The target is a TraR/DksA family transcriptional regulator from Bacteroidota.

Target sequence: MNNDQKKEVITKVFEEIKKTEKTIEEYKEQTKPIAFDKAVGRLSRMDAINNKSITEAALRQAESKLNNLKHVLTQVDKEGFGLCARCKNPIPIGRMFLMPQTSHCVNCAV

Starting binder: PISPALRRDFLRLADDFAEGAPVADVRRAFRRILSRHPDLRAQFDRLRRLRRGDPEVARKVADFDAATGSVDDEASARRLVRALAFLLKQ

Backbone model:
Amino acid sequence: MNNDQKKEVITKVFEEIKKTEKTIEEYKEQTKPIAFDKAVGRLSRMDAINNKSITEAALRQAESKLNNLKHVLTQVDKEGFGLCARCKNPIPIGRMFLMPQTSHCVNCAV
Amino acid sequence: PISPALRRDFLRLADDFAEGAPVADVRRAFRRILSRHPDLRAQFDRLRRLRRGDPEVARKVADFDAATGSVDDEASARRLVRALAFLLKQ
């Protein structure tokens, strides 16, 4: 990976970090307790509980993504940056620009 | 949650696009994805409800919707690939 490609990956990582931090804050706001007496009917309260659970799962996923993005920044200057963590084959550079948190090629991703 | 099969199909499409695949090949691959994953629209609808009022989500849903009608040039293929990547990154 040349220096111009590394610079573009770093730029994409910082952009994605900023977006992810904003998303995390929005999810945290959505998962704050809802006062019971403000619920409208049993079905409405069940919908609110289900939406909170879905949002909490999305929050955990966003937090994991943020950690992965920060990890990428620690790796950009190391040998093997841009290689699949499992099979060591190159990850296409366009995939790195598109999904900068990626660590695996298409065959090793799960 | 995104199934492993959908993730793999998308990553193959995205890698092909990144390596310069013709727009027609991207369109064909997307049609296969739509056929193999009929719940894909519902995944975008769920994301829209989860992130109500988020303009990026609205834009990505619109890009996905447009691509179901046609993918005719590199710009529309890029918007499609970015919309699918956005869904997978959520």
């Amino acid at each position: 990976m040349n220096n111009d490609q590394k610079k573009e990956v770093i730029t994409k990582v910082f952009e994605e970090i900023k977006k992810t931090e904003k998303t995390i804050e929005e999810y945290k706001e959505q998962t704050k307790p809802i006062a019971f007496d403000k619920a409208v009917g049993r079905l409405s309260r069940m919908d609110a509980i289900n939406n909170k659970s879905i949002t909490e799962a999305a929050l955990r996923q966003a937090e994991s993504k943020l950690n992965n993005l920060k990890h990428v920044l620690t790796q950009v200057d190391k040998e093997g940056f841009g290689l699949c963590a499992r099979c060591k084959n190159p990850i296409p550079i366009g995939r790195m620009f598109l999904m900068p948190q990626t660590s695996h090629c298409v065959n090793c991703a799960v | 949650p995104i199934s492993p099969a959908l993730r793999r199909d998308f990553l193959r499409l995205a890698d092909d696009f990144a390596e310069g695949a013709p727009v027609a090949d991207v369109r064909r691959a997307f049609r296969r994805i739509l056929s193999r994953h009929p719940d894909l629209r519902a995944q975008f609808d769920r994301l829209r409800r989860l992130r109500r009022g988020d303009p990026e989500v609205a834009r990505k849903v619109a890009d996905f919707d447009a691509a179901t009608g046609s993918v005719d040039d590199e710009a529309s293929a890029r918007r499609l690939v970015r919309a699918l990547a956005f869904l997978l990154k959520q």

All structures and binding outcomes here are computed predictions, not measurements.

## Mutant 1

Problem: Is L11→F in the binder tolerated without loss of predicted affinity?

Solution: No, predicted affinity falls sharply. In the parent, the best design so far, L11 on helix 1 rests against target R95 and V106. With phenylalanine the binder cannot be placed reliably, which suggests that a rigid ring fits this spot poorly. L11 stays.

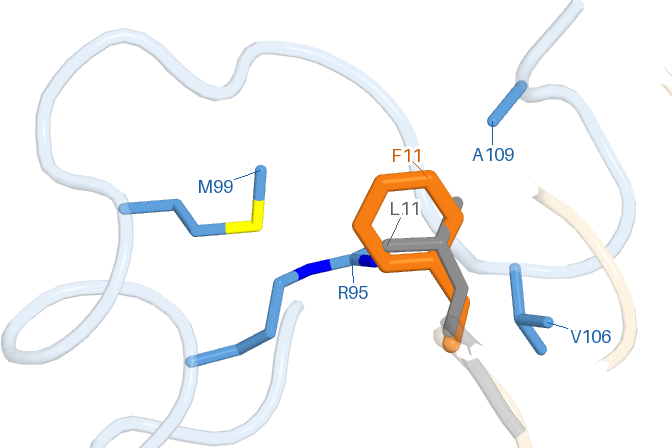
L11→F overlaid on the parent's pose near target R95, M99, V106 and A109, with the old side chain gray, the new one orange and target residues blue. In every panel, a dashed line is a polar contact in that particular model; the description keeps to bonds found in a majority of the models.

## Mutant 2

Problem: What does R82→E do to binding?

Solution: It enhances predicted binding. Arginine and glutamate at this helix 5 position both merely graze target L98, so direct contacts do not explain why reversing the charge helps. This mutant becomes the parent.

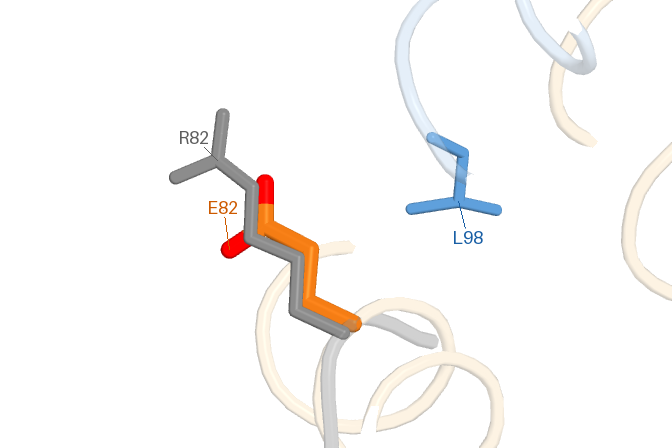
R82→E beside target L98.

## Mutant 3

Problem: If V81→A were adopted, would it be worth keeping?

Solution: No, modelled binding declines steeply. V81 on helix 5 leans on target L98, and the alanine mutant has no dependable pose. Losing two methyl groups probably removes hydrophobic support for that contact or for the binder's fold. V81 stays.

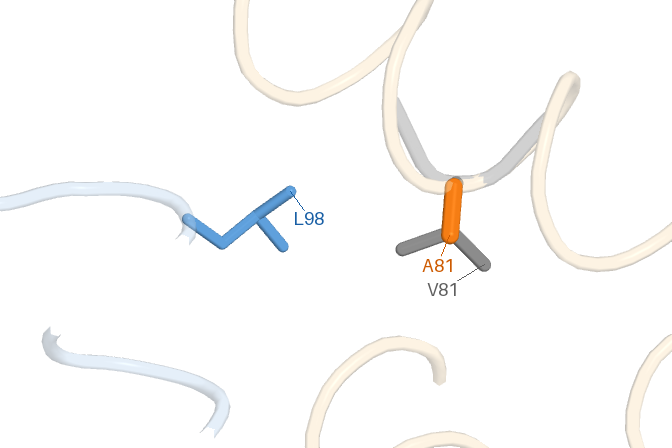
V81→A overlaid on the parent's pose, beside target L98.

## Mutant 4

Problem: After K89→S, how well does the binder bind?

Solution: It is predicted to bind far better. K89 on helix 5 touches target E16, M99 and Q101, forming a salt bridge with E16 and hydrogen bonds with K65 and the L98 backbone. Serine trades these for a hydrogen bond to target Q101, while binder R12 gains contact with target V106. A short polar side chain may let the helix sit more comfortably. S89 joins E82 in the parent.

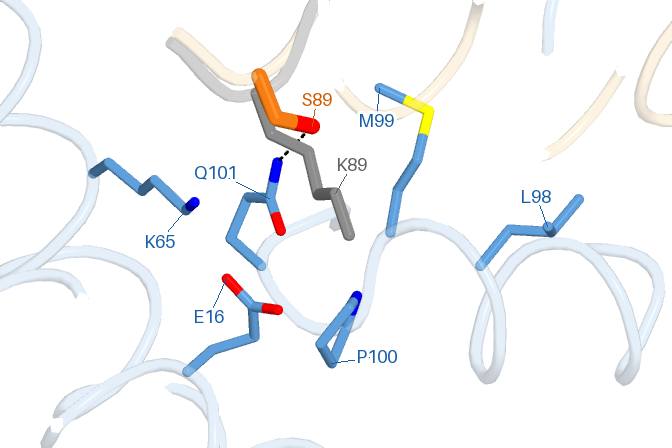
K89→S among target E16, K65, L98, M99 and Q101.

## Mutant 5

Problem: What happens to binding in the A29→E mutant?

Solution: It is expected to stay about level. Neither residue at this helix 2 position makes lasting contact with the target. Binder R12 loses its contact with target V106, apparently at little cost. The parent keeps A29.

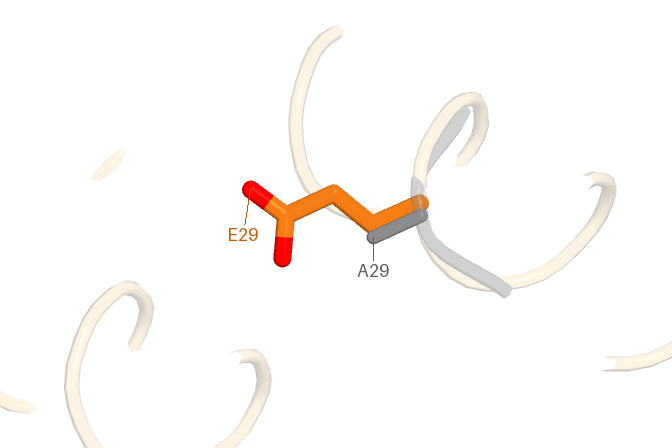
A29→E, with no target residue close enough to draw.

## Mutant 6

Problem: Is L50→W tolerated without loss of predicted affinity?

Solution: No, the predicted loss is large. L50 on helix 3 lies against target T55, and tryptophan leaves the binder's placement uncertain. Its double ring may be too bulky to sit well against this target helix. L50 stays.

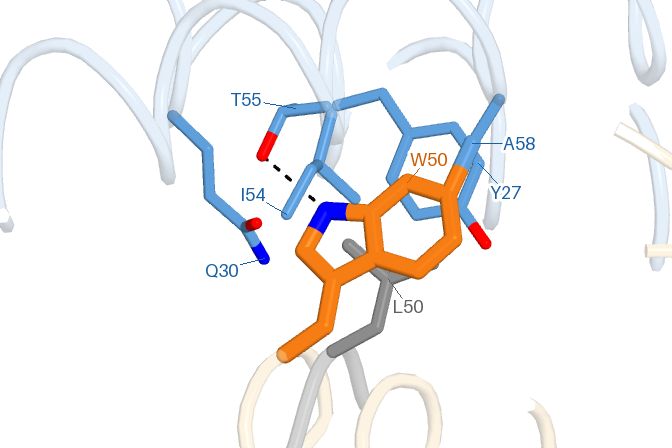
L50→W near target Y27, Q30, I54, T55 and A58.

## Mutant 7

Problem: What does R8→Q do to binding?

Solution: It leaves computed binding essentially unchanged. R8 on helix 1 only brushes target V106, whereas glutamine hydrogen-bonds to the backbone of target V106 and A109. Such bonds may simply replace bonds to water, yielding little net gain. The parent keeps R8.

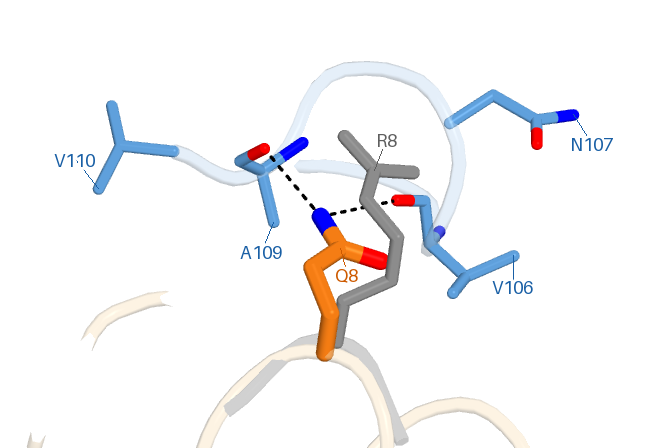
R8→Q near target V106, N107, A109 and V110.

## Mutant 8

Problem: Would L11→F be worth keeping now that the parent carries R82→E + K89→S?

Solution: No, predicted binding declines greatly. L11 touches target R95, M99 and V106, and phenylalanine adds L98. Elsewhere, however, binder A18, L50 and E82 lose their respective contacts with target G94, T55 and L98. The ring seems to gain local contact by shifting the rest of the binder. L11 stays.

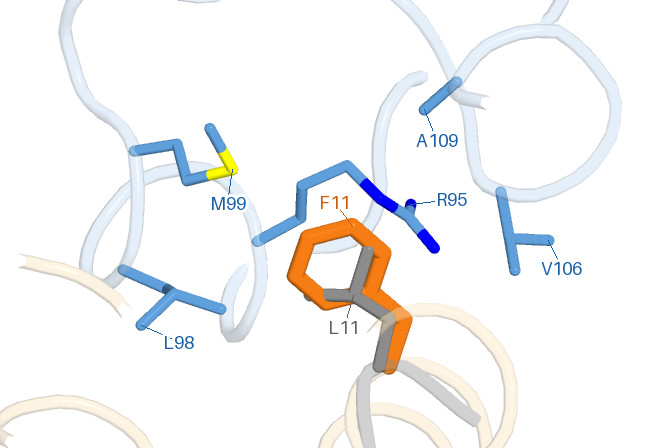
L11→F with the parent overlaid on the mutant's pose, near target R95, L98, M99 and V106.

## Mutant 9

Problem: After R51→Y, how well does the binder bind?

Solution: Far less well, according to the prediction. From a binder loop, R51 lies against target T23 and Y27, hydrogen-bonds to T23 and forms a salt bridge with E26. The tyrosine mutant has no convincing pose, plausibly because a neutral ring cannot match arginine's charge and flexible reach. R51 stays.

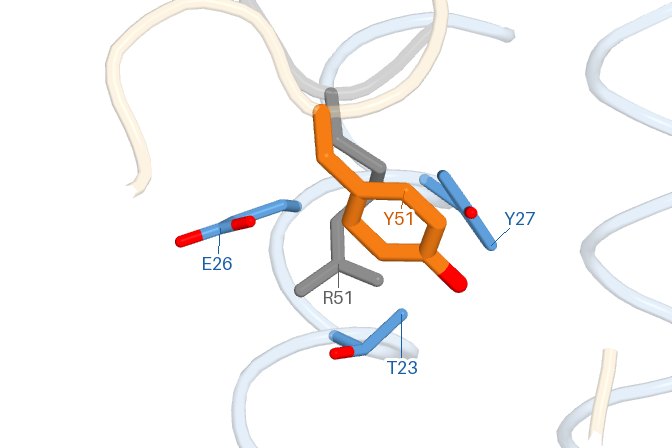
R51→Y overlaid on the parent's pose, near target T23, E26 and Y27.

## Mutant 10

Problem: What happens to binding in the A85→D mutant?

Solution: It is expected to drop sharply. A85 on helix 5 nestles against target L98 and M99, and no reliable complex emerges with aspartate. Pressing a charge against these hydrophobic side chains is probably costly. A85 stays.

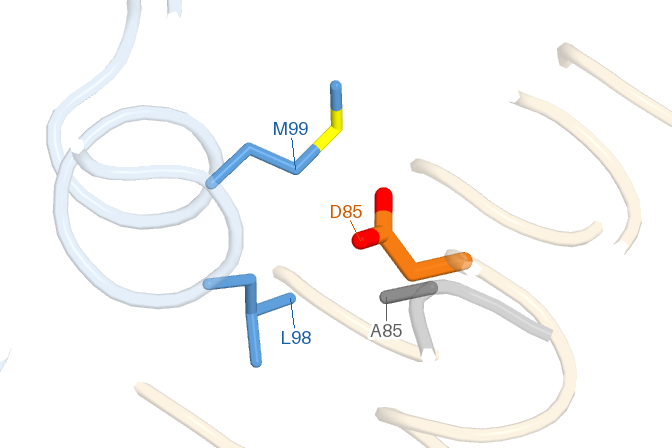
A85→D beside target L98 and M99.

## Mutant 11

Problem: Is A29→R tolerated without loss of predicted affinity?

Solution: No, computed affinity falls a long way. A29 has no stable contact with the target, yet arginine leaves the binder without a clear placement. The contacts do not explain this, and since glutamate is tolerated, the position does not simply require alanine. The parent is unchanged.

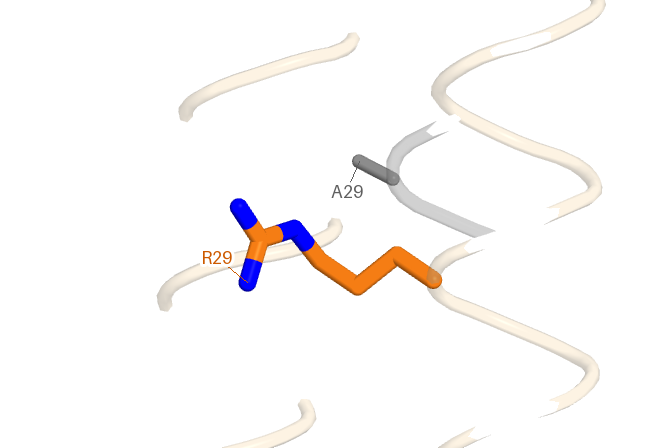
A29→R, with no target residue near enough to show.

## Mutant 12

Problem: What does A14→I do to binding?

Solution: It enhances modelled binding. A14 on helix 1 grazes target L98, while isoleucine lightly touches R95, L98 and M99. Binder L88 also gains contact with target M99. In exchange, binder R7 loses a hydrogen bond to the target V110 backbone, R51 its salt bridge with target E26, and V81 its contact with target L98. The larger hydrophobic side chain may fill space beside this patch, though the mixed changes leave the cause uncertain. I14 is carried forward.

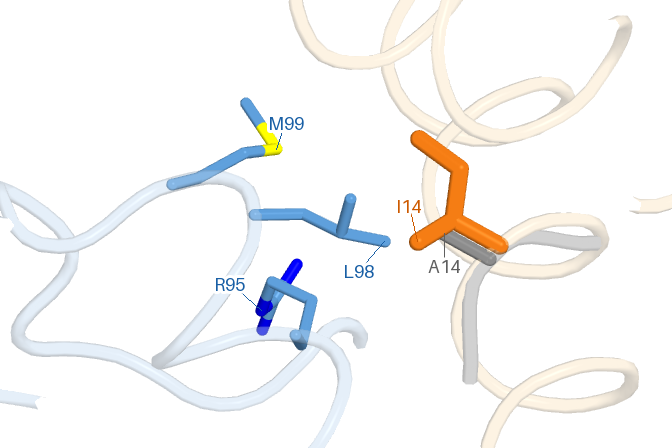
A14→I near target R95, L98 and M99.

## Mutant 13

Problem: If F10→A were adopted, would it be worth keeping?

Solution: Yes, predicted binding improves. Neither residue at this helix 1 position steadily touches the target, so the effect is probably indirect, perhaps through how the binder's helices settle together. Binder R51 regains its salt bridge with target E26, although binder D54 also comes near that like-charged glutamate. A10 enters the parent.

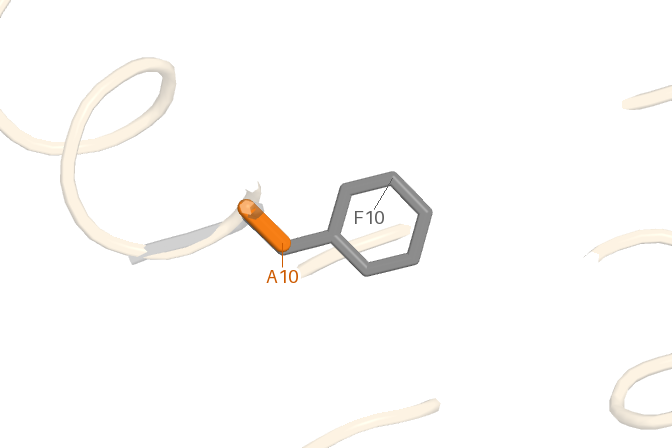
F10→A, with no target residue close enough to draw.

## Mutant 14

Problem: After D15→N, how well does the binder bind?

Solution: It is predicted to bind much less well. D15 on helix 1 sits against target P92 and R95 and forms a salt bridge with R95. Asparagine is nearly the same size but neutral, and it gives no trustworthy pose. The negative charge therefore seems important, and D15 stays.

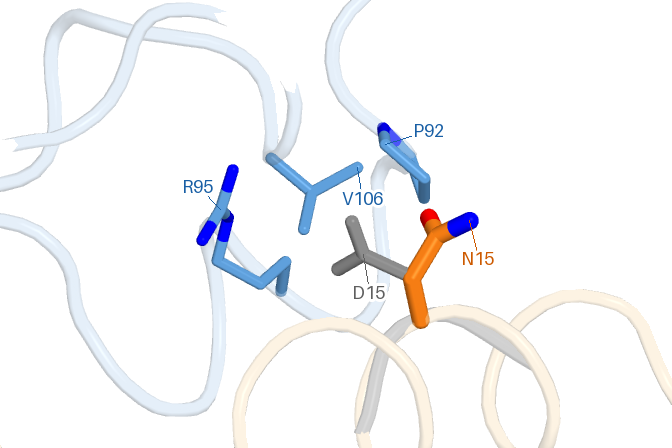
D15→N overlaid on the parent's pose, near target P92, R95 and V106.

## Mutant 15

Problem: What happens to binding with L50→W, now that the parent also carries F10→A + A14→I?

Solution: Predicted binding goes down. L50 touches target T55 and A58, while tryptophan keeps A58 and swaps T55 for I54. The penalty is milder than on the earlier parent, but leucine still appears to match this surface better and is retained.

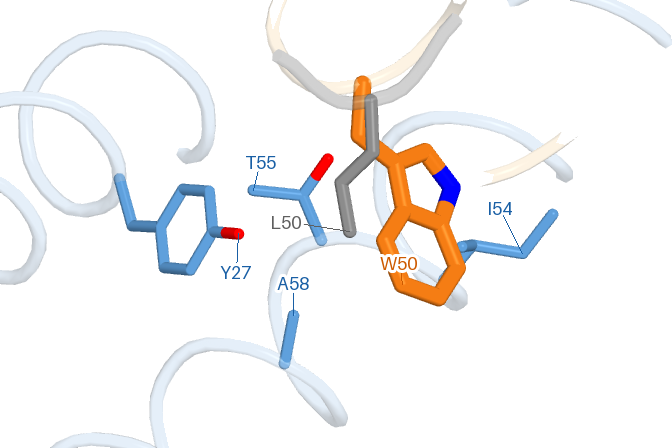
L50→W near target Y27, I54, T55 and A58.

## Mutant 16

Problem: Is S89→W tolerated without loss of predicted affinity?

Solution: No, modelled affinity drops steeply. S89 hydrogen-bonds to target Q101 and, through its backbone, to target K65. Tryptophan loses those bonds and spreads over target E16, M99, P100 and Q101. Since lysine also fares far worse than serine, this site probably has little room for bulk. S89 stays.

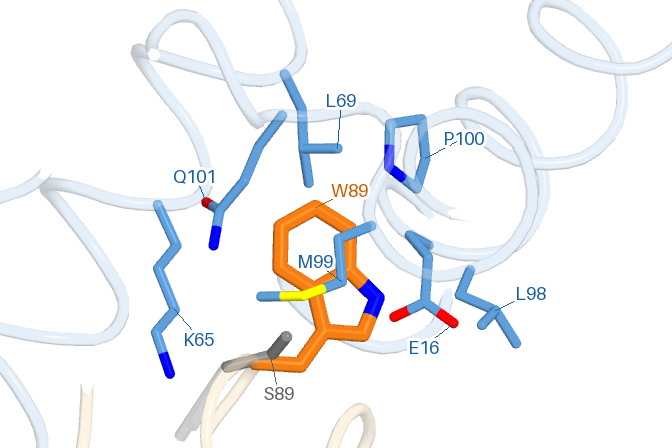
S89→W among target E16, K65, M99, P100 and Q101.

## Mutant 17

Problem: What does L11→E do to binding?

Solution: It severely impairs predicted binding. Glutamate forms a salt bridge with target R95 but gives up leucine's packing against R95, M99 and V106. Among other shifts, binder D15 exchanges target P92 for V106. The new charge pair apparently cannot replace a good hydrophobic fit. L11 stays.

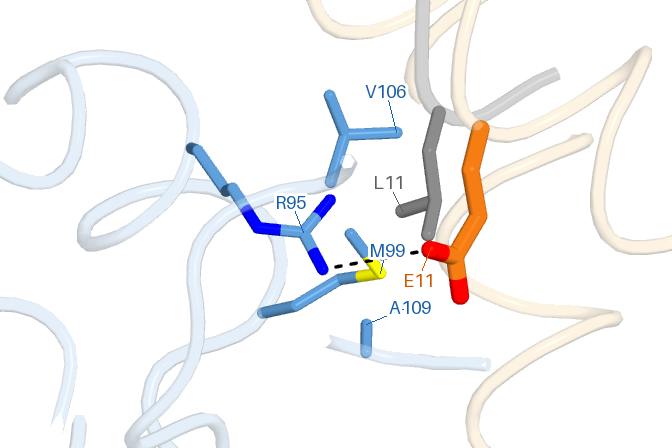
L11→E near target R95, M99, V106 and A109.

## What the predictions favor

The best design is mutant 13, which carries F10→A + A14→I + R82→E + K89→S and is predicted to bind far better than the start.

Final binder: PISPALRRDALRLIDDFAEGAPVADVRRAFRRILSRHPDLRAQFDRLRRLRRGDPEVARKVADFDAATGSVDDEASARRLVEALAFLLSQ

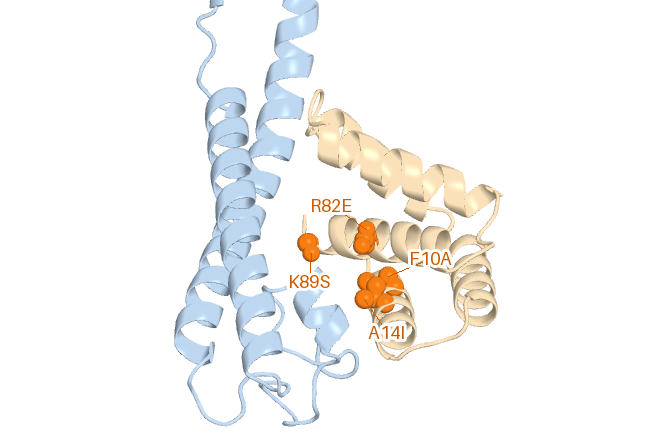
The final complex, with the target pale blue, the binder pale orange and side chains that differ from the start as orange spheres.

The predictions favor closely sized hydrophobic residues around target R95, L98, M99 and V106: leucine at binder position 11, isoleucine at 14, valine at 81 and alanine at 85. Leucine at 50 likewise suits target T55 and A58. The favored polar contacts pair binder D15 with target R95, binder R51 with target T23 and E26, and the small binder S89 with target K65 and Q101. Binder A10 and E82 also help, probably indirectly.

The predictions argue against aromatic replacements at binder positions 11, 50 and 51, large side chains at 89, negative charge at 11 or 85, and arginine at 29. They also disfavor shrinking V81 or neutralizing D15. Against this target, a side chain that fits appears to be worth more than one that simply touches more residues.